# Side-chain swaps in a minibinder against an AsnC family regulator

The target is a transcriptional regulator of the AsnC family. Its binding site combines a helix bearing hydrophobic and polar side chains with neighbouring strands and loops. The binder, a 68-residue miniprotein, faces this site with its first and third helices. All structures and binding effects described here are model predictions, and experiments might show something different.

Target sequence: MEKVDETDIEIVKELEKNARTSFRKIAEKLDVSEGTVYNRVKRMQENGIIKGFSARSNAMKLGKELEAVIGLRVNGGHLVEVEEKLSEKEPIRCVYDVTGEYDVILIGRFEAITQLNNFIKTVLAMDYVERSSTHIVLNVVKEDFRTF

Starting binder, the first working design: GVEMFYEAIEEYLEQAKQHPGQKVAIFRQALDYARDYFRRYGKDLTPEQRNIVQAIILFLAQSLKAAQ

Modelled complex:
């Protein structure tokens, strides 16, 4: 297992703040060569420490005005199969295999109540899904998936 | 059935988007409709349907509060 050193962590922090920051600016800030930054980022991408780069968008302004947290109870022998199918569904942002009253927690973003309802109907029709609980999000106070 | 309820709520929400100066009145009407629907038919719904209808009522109440 390759170890992540302090420089690697600082590079990740800079990229999480703004992934469009140039390697030159990162190198200047960290007092290392640009080649060092390039090599560390390349290695971290190859090792899966940096999984990729993407824009952060405002779902509300893009017409995804409804967010829901959905709990599912699933027949124990088929949980992985159900989770894999759910992970392929376009509205679903997160699929968590969890402890507690439900087996799976989903977070989804929807354009409308009818889309949410149709999704729930689809999920409940799956062979091994026993019940669901839907929580419509009233307000997003914080939603931040950065490590640092 | 309950699909007609969902379609009615969606129509109210679309009207609120189209007529922002009337949002308070529209959300009030939607909330009254949803509460009446649940009172009359809530016992006939599946647990999952009841859960969604109740979530919609809370959502409409919050939407009305935010519009005021």
């Amino acid at each position: 297992m390759e170890k992540v050193d302090e420089t690697d962590i600082e590079i990740v922090k800079e990229l999480e703040k703004n992934a469009r920051t140039s390697f030159r600016k990162i190198a200047e800030k960290l007092d290392v060569s640009e080649g060092t930054v390039y090599n560390r980022v390349k290695r971290m991408q190859e090792n899966g420490i940096i999984k990729g780069f993407s824009a952060r968008s405002n779902a509300m302004k893009l017409g995804k005005e409804l967010e829901a947290v959905i709990g599912l109870r699933v027949n124990g022998g088929h949980l992985v199969e159900v989770e894999e199918k759910l992970s392929e569904k376009e509205p679903i942002r997160c699929v968590y295999d969890v402890t507690g009253e439900y087996d799976v927690i989903l977070i989804g973003r929807f354009e409308a109540i009818t889309q949410l309802n149709n999704f729930i109907k689809t999920v409940l029709a799956m062979d091994y899904v026993e019940r669901s609980s839907t929580h419509i999000v009233l307000n997003v106070v914080k939603e931040d998936f950065r490590t640092f | 059935g309950v699909e007609m309820f969902y379609e009615a709520i969606e129509e109210y929400l679309e009207q609120a988007k189209q007529h922002p100066g009337q949002k308070v009145a529209i959300f009030r009407q939607a909330l009254d409709y949803a509460r009446d629907y649940f009172r009359r038919y809530g016992k006939d719904l599946t647990p999952e349907q009841r859960n969604i209808v109740q979530a919609i009522i809370l959502f409409l109440a919050q939407s009305l509060k935010a519009a005021q």

## 1. Aspartate in place of Glu10

Glu10, in the binder's first helix, touches target Ala112 and Thr114 and hydrogen-bonds to the backbone of Ile113. With aspartate, predicted affinity rises sharply, and this variant becomes the working design. Asp10 bonds to the backbones of Ile113 and Thr114 and to the Thr114 side chain. The shorter carboxylate probably caps the start of the target helix, where backbone amides lack partners.

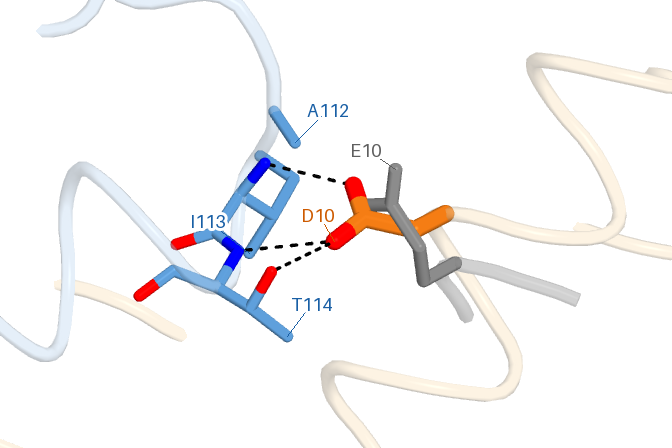
Aspartate in place of Glu10, with the old side chain gray, the new one orange, and target Ala112, Ile113 and Thr114 blue. These views use one predicted model apiece and draw its polar contacts as dashes; some don't hold up in repeat predictions, and the text doesn't count them.

## 2. Methionine in place of Ile9, glutamine in place of Glu48

Binder Ile9 grazes target Ile113, while Glu48, in the third helix, rests against target Leu124 and Ser132. The variant is far inferior by the score. Met9 meets Ile113, but Gln48 loses Ser132, and binder Phe59 parts from target Leu66. Poorer seating along the strands may be responsible, though neither swap is tested alone.

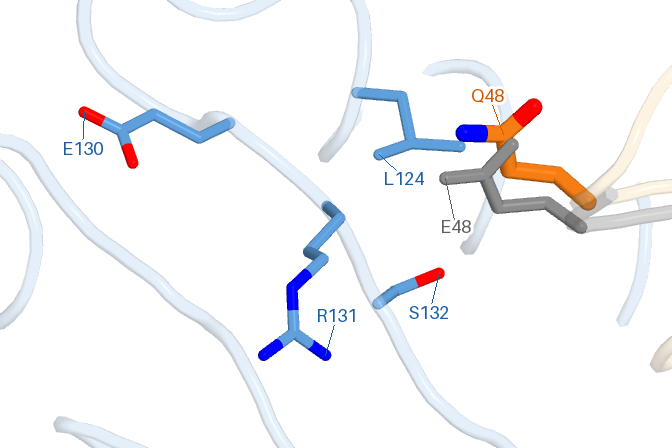
Glutamine in place of Glu48, near target Leu124, Arg131 and Ser132.

## 3. Asparagine in place of Asp10

Asp10 hydrogen-bonds to target Ile113 and Thr114. With asparagine, the modelled interaction gets much weaker. Asn10 loses those bonds and only brushes the site. Since the two side chains are similar in size, the helix end appears to need the charged carboxylate.

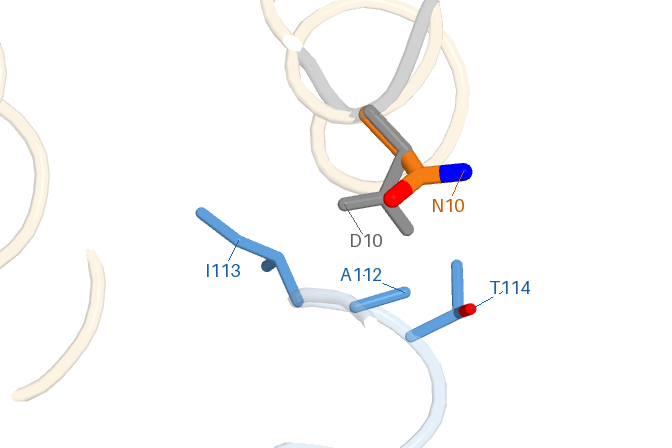
Asparagine in place of Asp10, beside target Ala112, Ile113 and Thr114.

## 4. Serine in place of Tyr6, isoleucine in place of Phe59

Tyr6 lies against target Ile113 and Asn117, and Phe59 covers target Leu66, Ile136 and Leu138. By the model, this variant is far less likely to bind. Ser6 touches Ile113 and Thr114, Ile59 keeps only Leu138, and contacts shift elsewhere. Reduced hydrophobic burial is a plausible cause, to which either swap could contribute.

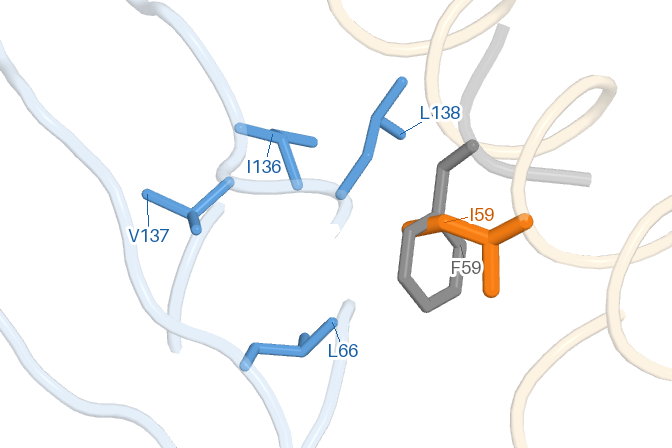
Isoleucine in place of Phe59, with target Leu66, Ile136 and Leu138.

## 5. Serine in place of Asn51

Asn51 sits against Thr134 on a target strand and hydrogen-bonds to its backbone. Predicted affinity falls with the swap. Ser51 keeps the bond but loses the packing, suggesting that serine is too small to supply both.

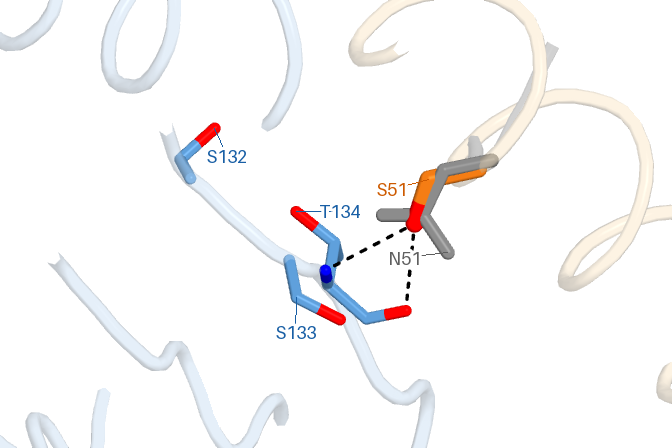
Serine in place of Asn51, alongside target Ser132, Ser133 and Thr134.

## 6. Proline in place of Glu48, phenylalanine in place of Ile56

In the third helix, Glu48 contacts target Leu124 and Ser132, and Ile56 contacts target Ile113. The score rates the variant far inferior. The model cannot place it reliably, so its contacts are unknown. Proline may disturb the helix, or the aromatic ring may crowd Ile113.

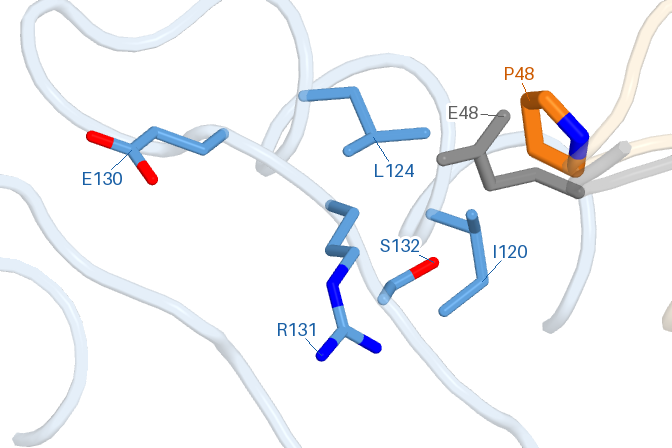
Proline in place of Glu48, near target Leu124, Arg131 and Ser132.

## 7. Serine in place of Glu3, lysine in place of Ile56

Glu3 forms a salt bridge with target Lys121, and Ile56 leans on target Ile113. Predicted affinity falls steeply, and no dependable binding geometry emerges. Removing the acid and bringing a charge to a hydrophobic contact could each be costly.

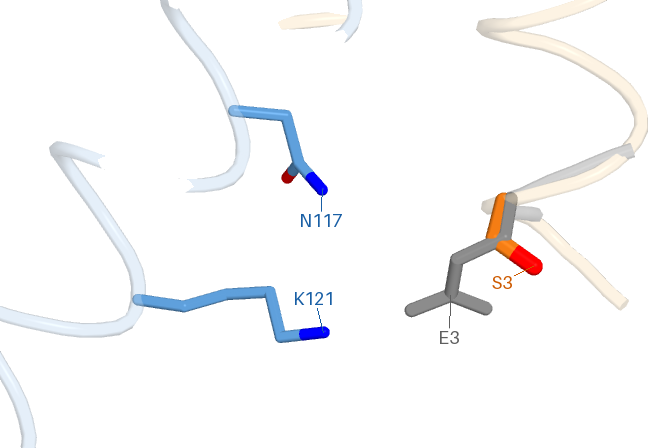
Serine in place of Glu3, overlaid on the earlier design's pose, with target Asn117 and Lys121.

## 8. Proline in place of Leu13, alanine in place of Ile52

Leu13 hardly reaches target Ile113, whereas Ile52 nestles against target Ile120 and Thr134. The modelled interaction becomes far weaker, and the binder's placement is uncertain. Proline may break the first helix, while alanine may leave a hollow at the interface.

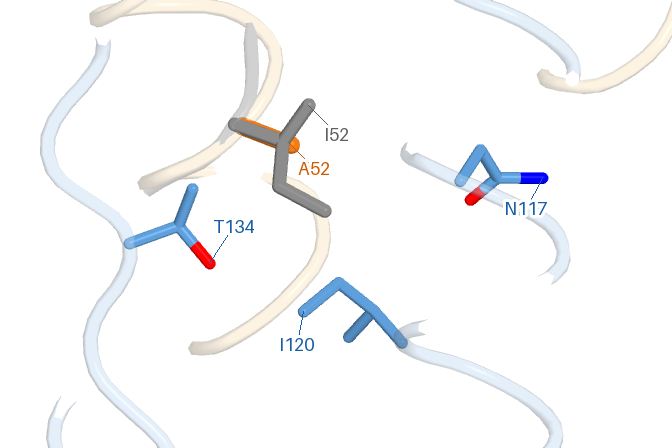
Alanine in place of Ile52, overlaid on the earlier design's pose, with target Asn117, Ile120 and Thr134.

## 9. Methionine in place of Tyr6, arginine in place of Ser63

Tyr6 touches target Ile113 and Asn117; Ser63, late in the third helix, has no consistent partner. This variant is superior by the score, and both swaps enter the working design. Met6 adds contact with target Thr114, and Arg63 hydrogen-bonds to the backbone of target Leu138. Methionine's flexibility, arginine's reach or both may account for the gain.

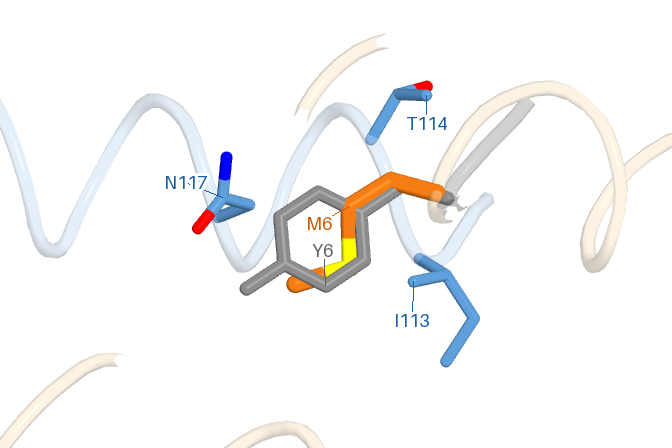
Methionine in place of Tyr6, against target Ile113, Thr114 and Asn117.

## 10. Tyrosine in place of Phe59

Phe59 occupies the patch formed by target Leu66, Ile136 and Leu138. Predicted affinity is essentially unchanged, so phenylalanine stays. Tyr59 covers the same residues, although binder Arg63 loses its backbone bond. The patch seems to accept either ring.

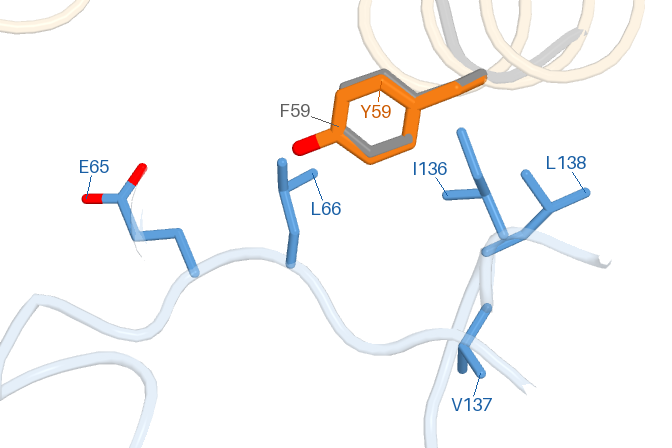
Tyrosine in place of Phe59, with target Leu66, Ile136 and Leu138.

## 11. Tyrosine in place of Met6, glutamate in place of Asn51

Met6 meets target Ile113, Thr114 and Asn117, while Asn51 lies along target Ser133 and Thr134. The model finds the variant about as likely to bind, and neither swap is kept. Glu51 preserves the Thr134 backbone bond and adds a bond to Ser133, while Tyr6 gives up Thr114. These effects may cancel, or both may be small.

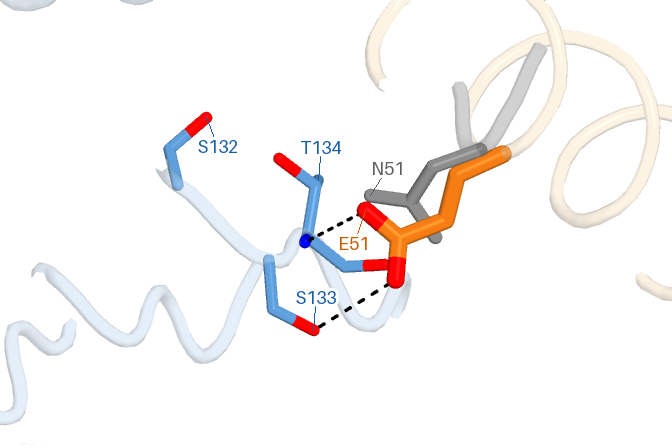
Glutamate in place of Asn51, alongside target Ser132, Ser133 and Thr134.

## 12. Tyrosine in place of Glu7, methionine in place of Asp10

Glu7 touches target Thr114, and Asp10 hydrogen-bonds to both Thr114 and Ile113. A large fall in predicted affinity follows, with no trustworthy arrangement of the complex. Methionine cannot reproduce aspartate's bonds, a likely explanation, though Tyr7 may also interfere.

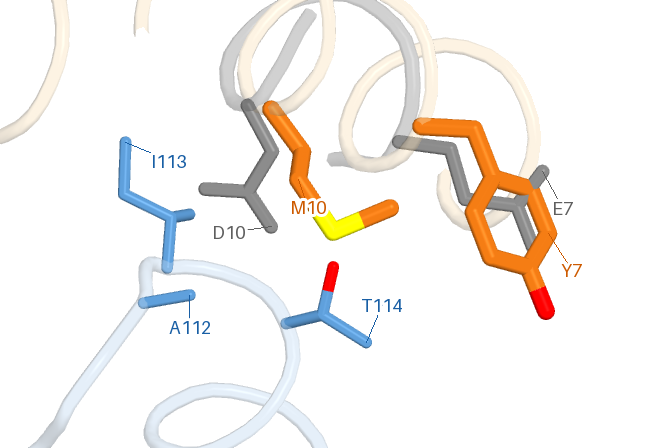
Tyrosine in place of Glu7 and methionine in place of Asp10, near target Ala112, Ile113 and Thr114.

## 13. Tryptophan in place of Ile56, leucine in place of Arg63

Ile56 contacts target Ile113, and Arg63 bonds to the backbone of target Leu138. Binding becomes much less likely by the model, which settles on no clear docking. Tryptophan may be too bulky here, and leucine's side chain cannot donate a hydrogen bond.

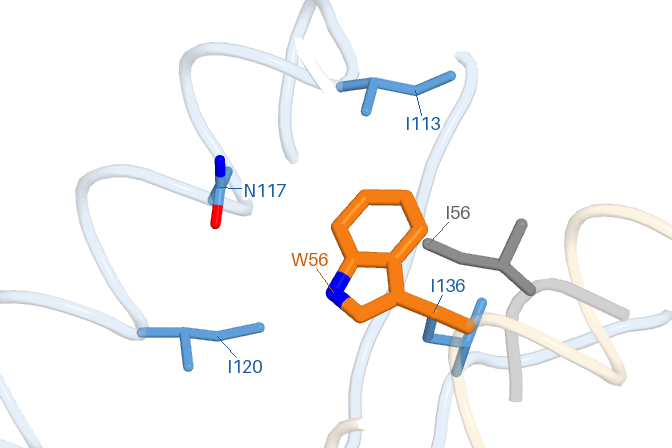
Tryptophan in place of Ile56, among target Ile113, Asn117, Ile120 and Ile136.

## 14. Phenylalanine in place of Ile52, tyrosine in place of Phe59

Ile52 touches target Ile120 and Thr134, and Phe59 covers target Leu66, Ile136 and Leu138. The modelled interaction gets weaker. Phe52 additionally reaches target Ile113, Leu116, Asn117 and Ile136, but binder Asn51 loses its packing against Thr134 and Arg63 loses its bond. Because Tyr59 alone is neutral, Phe52 is the likelier cause, perhaps through crowding.

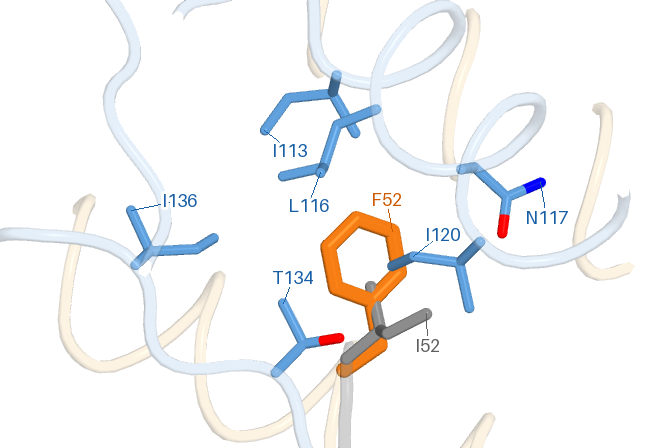
Phenylalanine in place of Ile52, among target Ile113, Leu116, Asn117, Ile120, Thr134 and Ile136.

## 15. Aspartate in place of Glu3, leucine in place of Ile52

Glu3 pairs with target Lys121, and Ile52 sits between target Ile120 and Thr134. Predicted affinity rises, and the working design takes both swaps. Asp3 retains the salt bridge and adds a hydrogen bond to target Asn117, while Leu52 fits against target Leu116, Asn117 and Ile120. Either swap may improve the fit to the target helix without adding bulk.

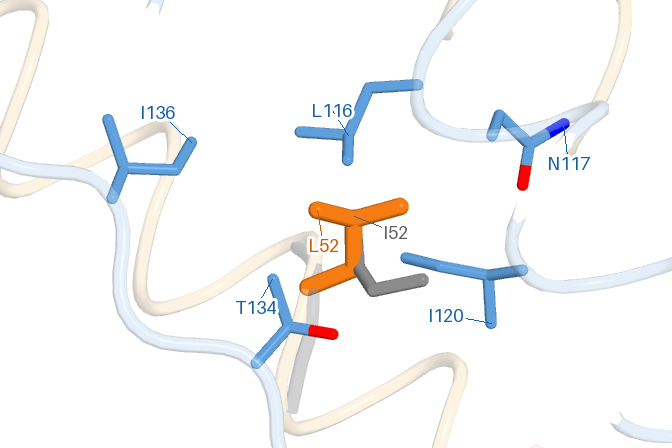
Leucine in place of Ile52, with target Leu116, Asn117, Ile120 and Thr134.

## 16. Serine in place of Asn51, glycine in place of Gln62

Asn51 bonds to the backbone of target Thr134, and Gln62 rests on target Leu138. The variant is inferior by the score. Ser51 only skims Thr134, Gly62 makes no lasting contact, and binder Glu48 loses its bond to the backbone of target Ser132. The smaller residues probably loosen the third helix's hold, and glycine may also destabilize that helix.

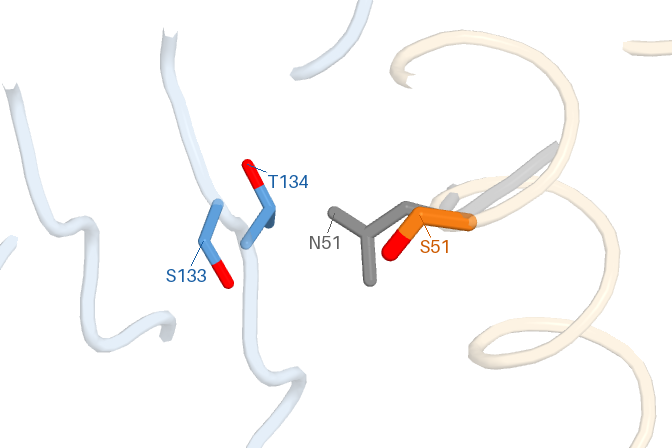
Serine in place of Asn51, beside target Ser133 and Thr134.

## The final design and what the target wants

Variant 15 is the best overall and is far superior to the start by the score. It carries Asp3, Met6, Asp10, Leu52 and Arg63.

Final binder sequence: GVDMFMEAIDEYLEQAKQHPGQKVAIFRQALDYARDYFRRYGKDLTPEQRNLVQAIILFLAQRLKAAQ

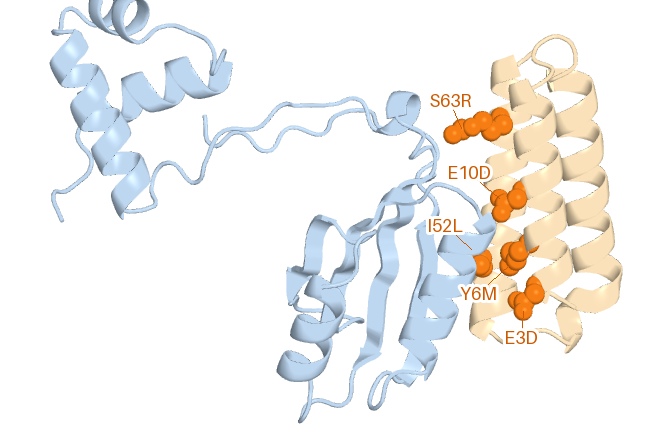
The final complex, with the target pale blue, the binder pale orange, and side chains that differ from the start as orange spheres.

On the binder's first helix, the predictions most clearly favor aspartate at position 10, bonded to target Ile113 and Thr114; both glutamate and asparagine fare far worse. They also favor a short acid at position 3 for target Lys121 and Asn117, and a sizeable side chain such as methionine at position 6 over target Ile113, although this evidence comes from paired swaps.

On the third helix, they favor medium aliphatic residues against the target helix, namely leucine at 52 and isoleucine at 56, and an aromatic ring at 59 over target Leu66, Ile136 and Leu138. The target strand around Ser132 and Thr134 suits polar side chains with enough reach: glutamate at 48, and asparagine or possibly glutamate at 51. The value of binder Arg63 is less certain, since it arrives with Met6 and its backbone bond is absent from the final interface.

The predictions disfavor serine at 51 and, probably, an aromatic ring at 52. Helical prolines and bulky or charged residues at 56 also seem best avoided, though each is seen only alongside another swap.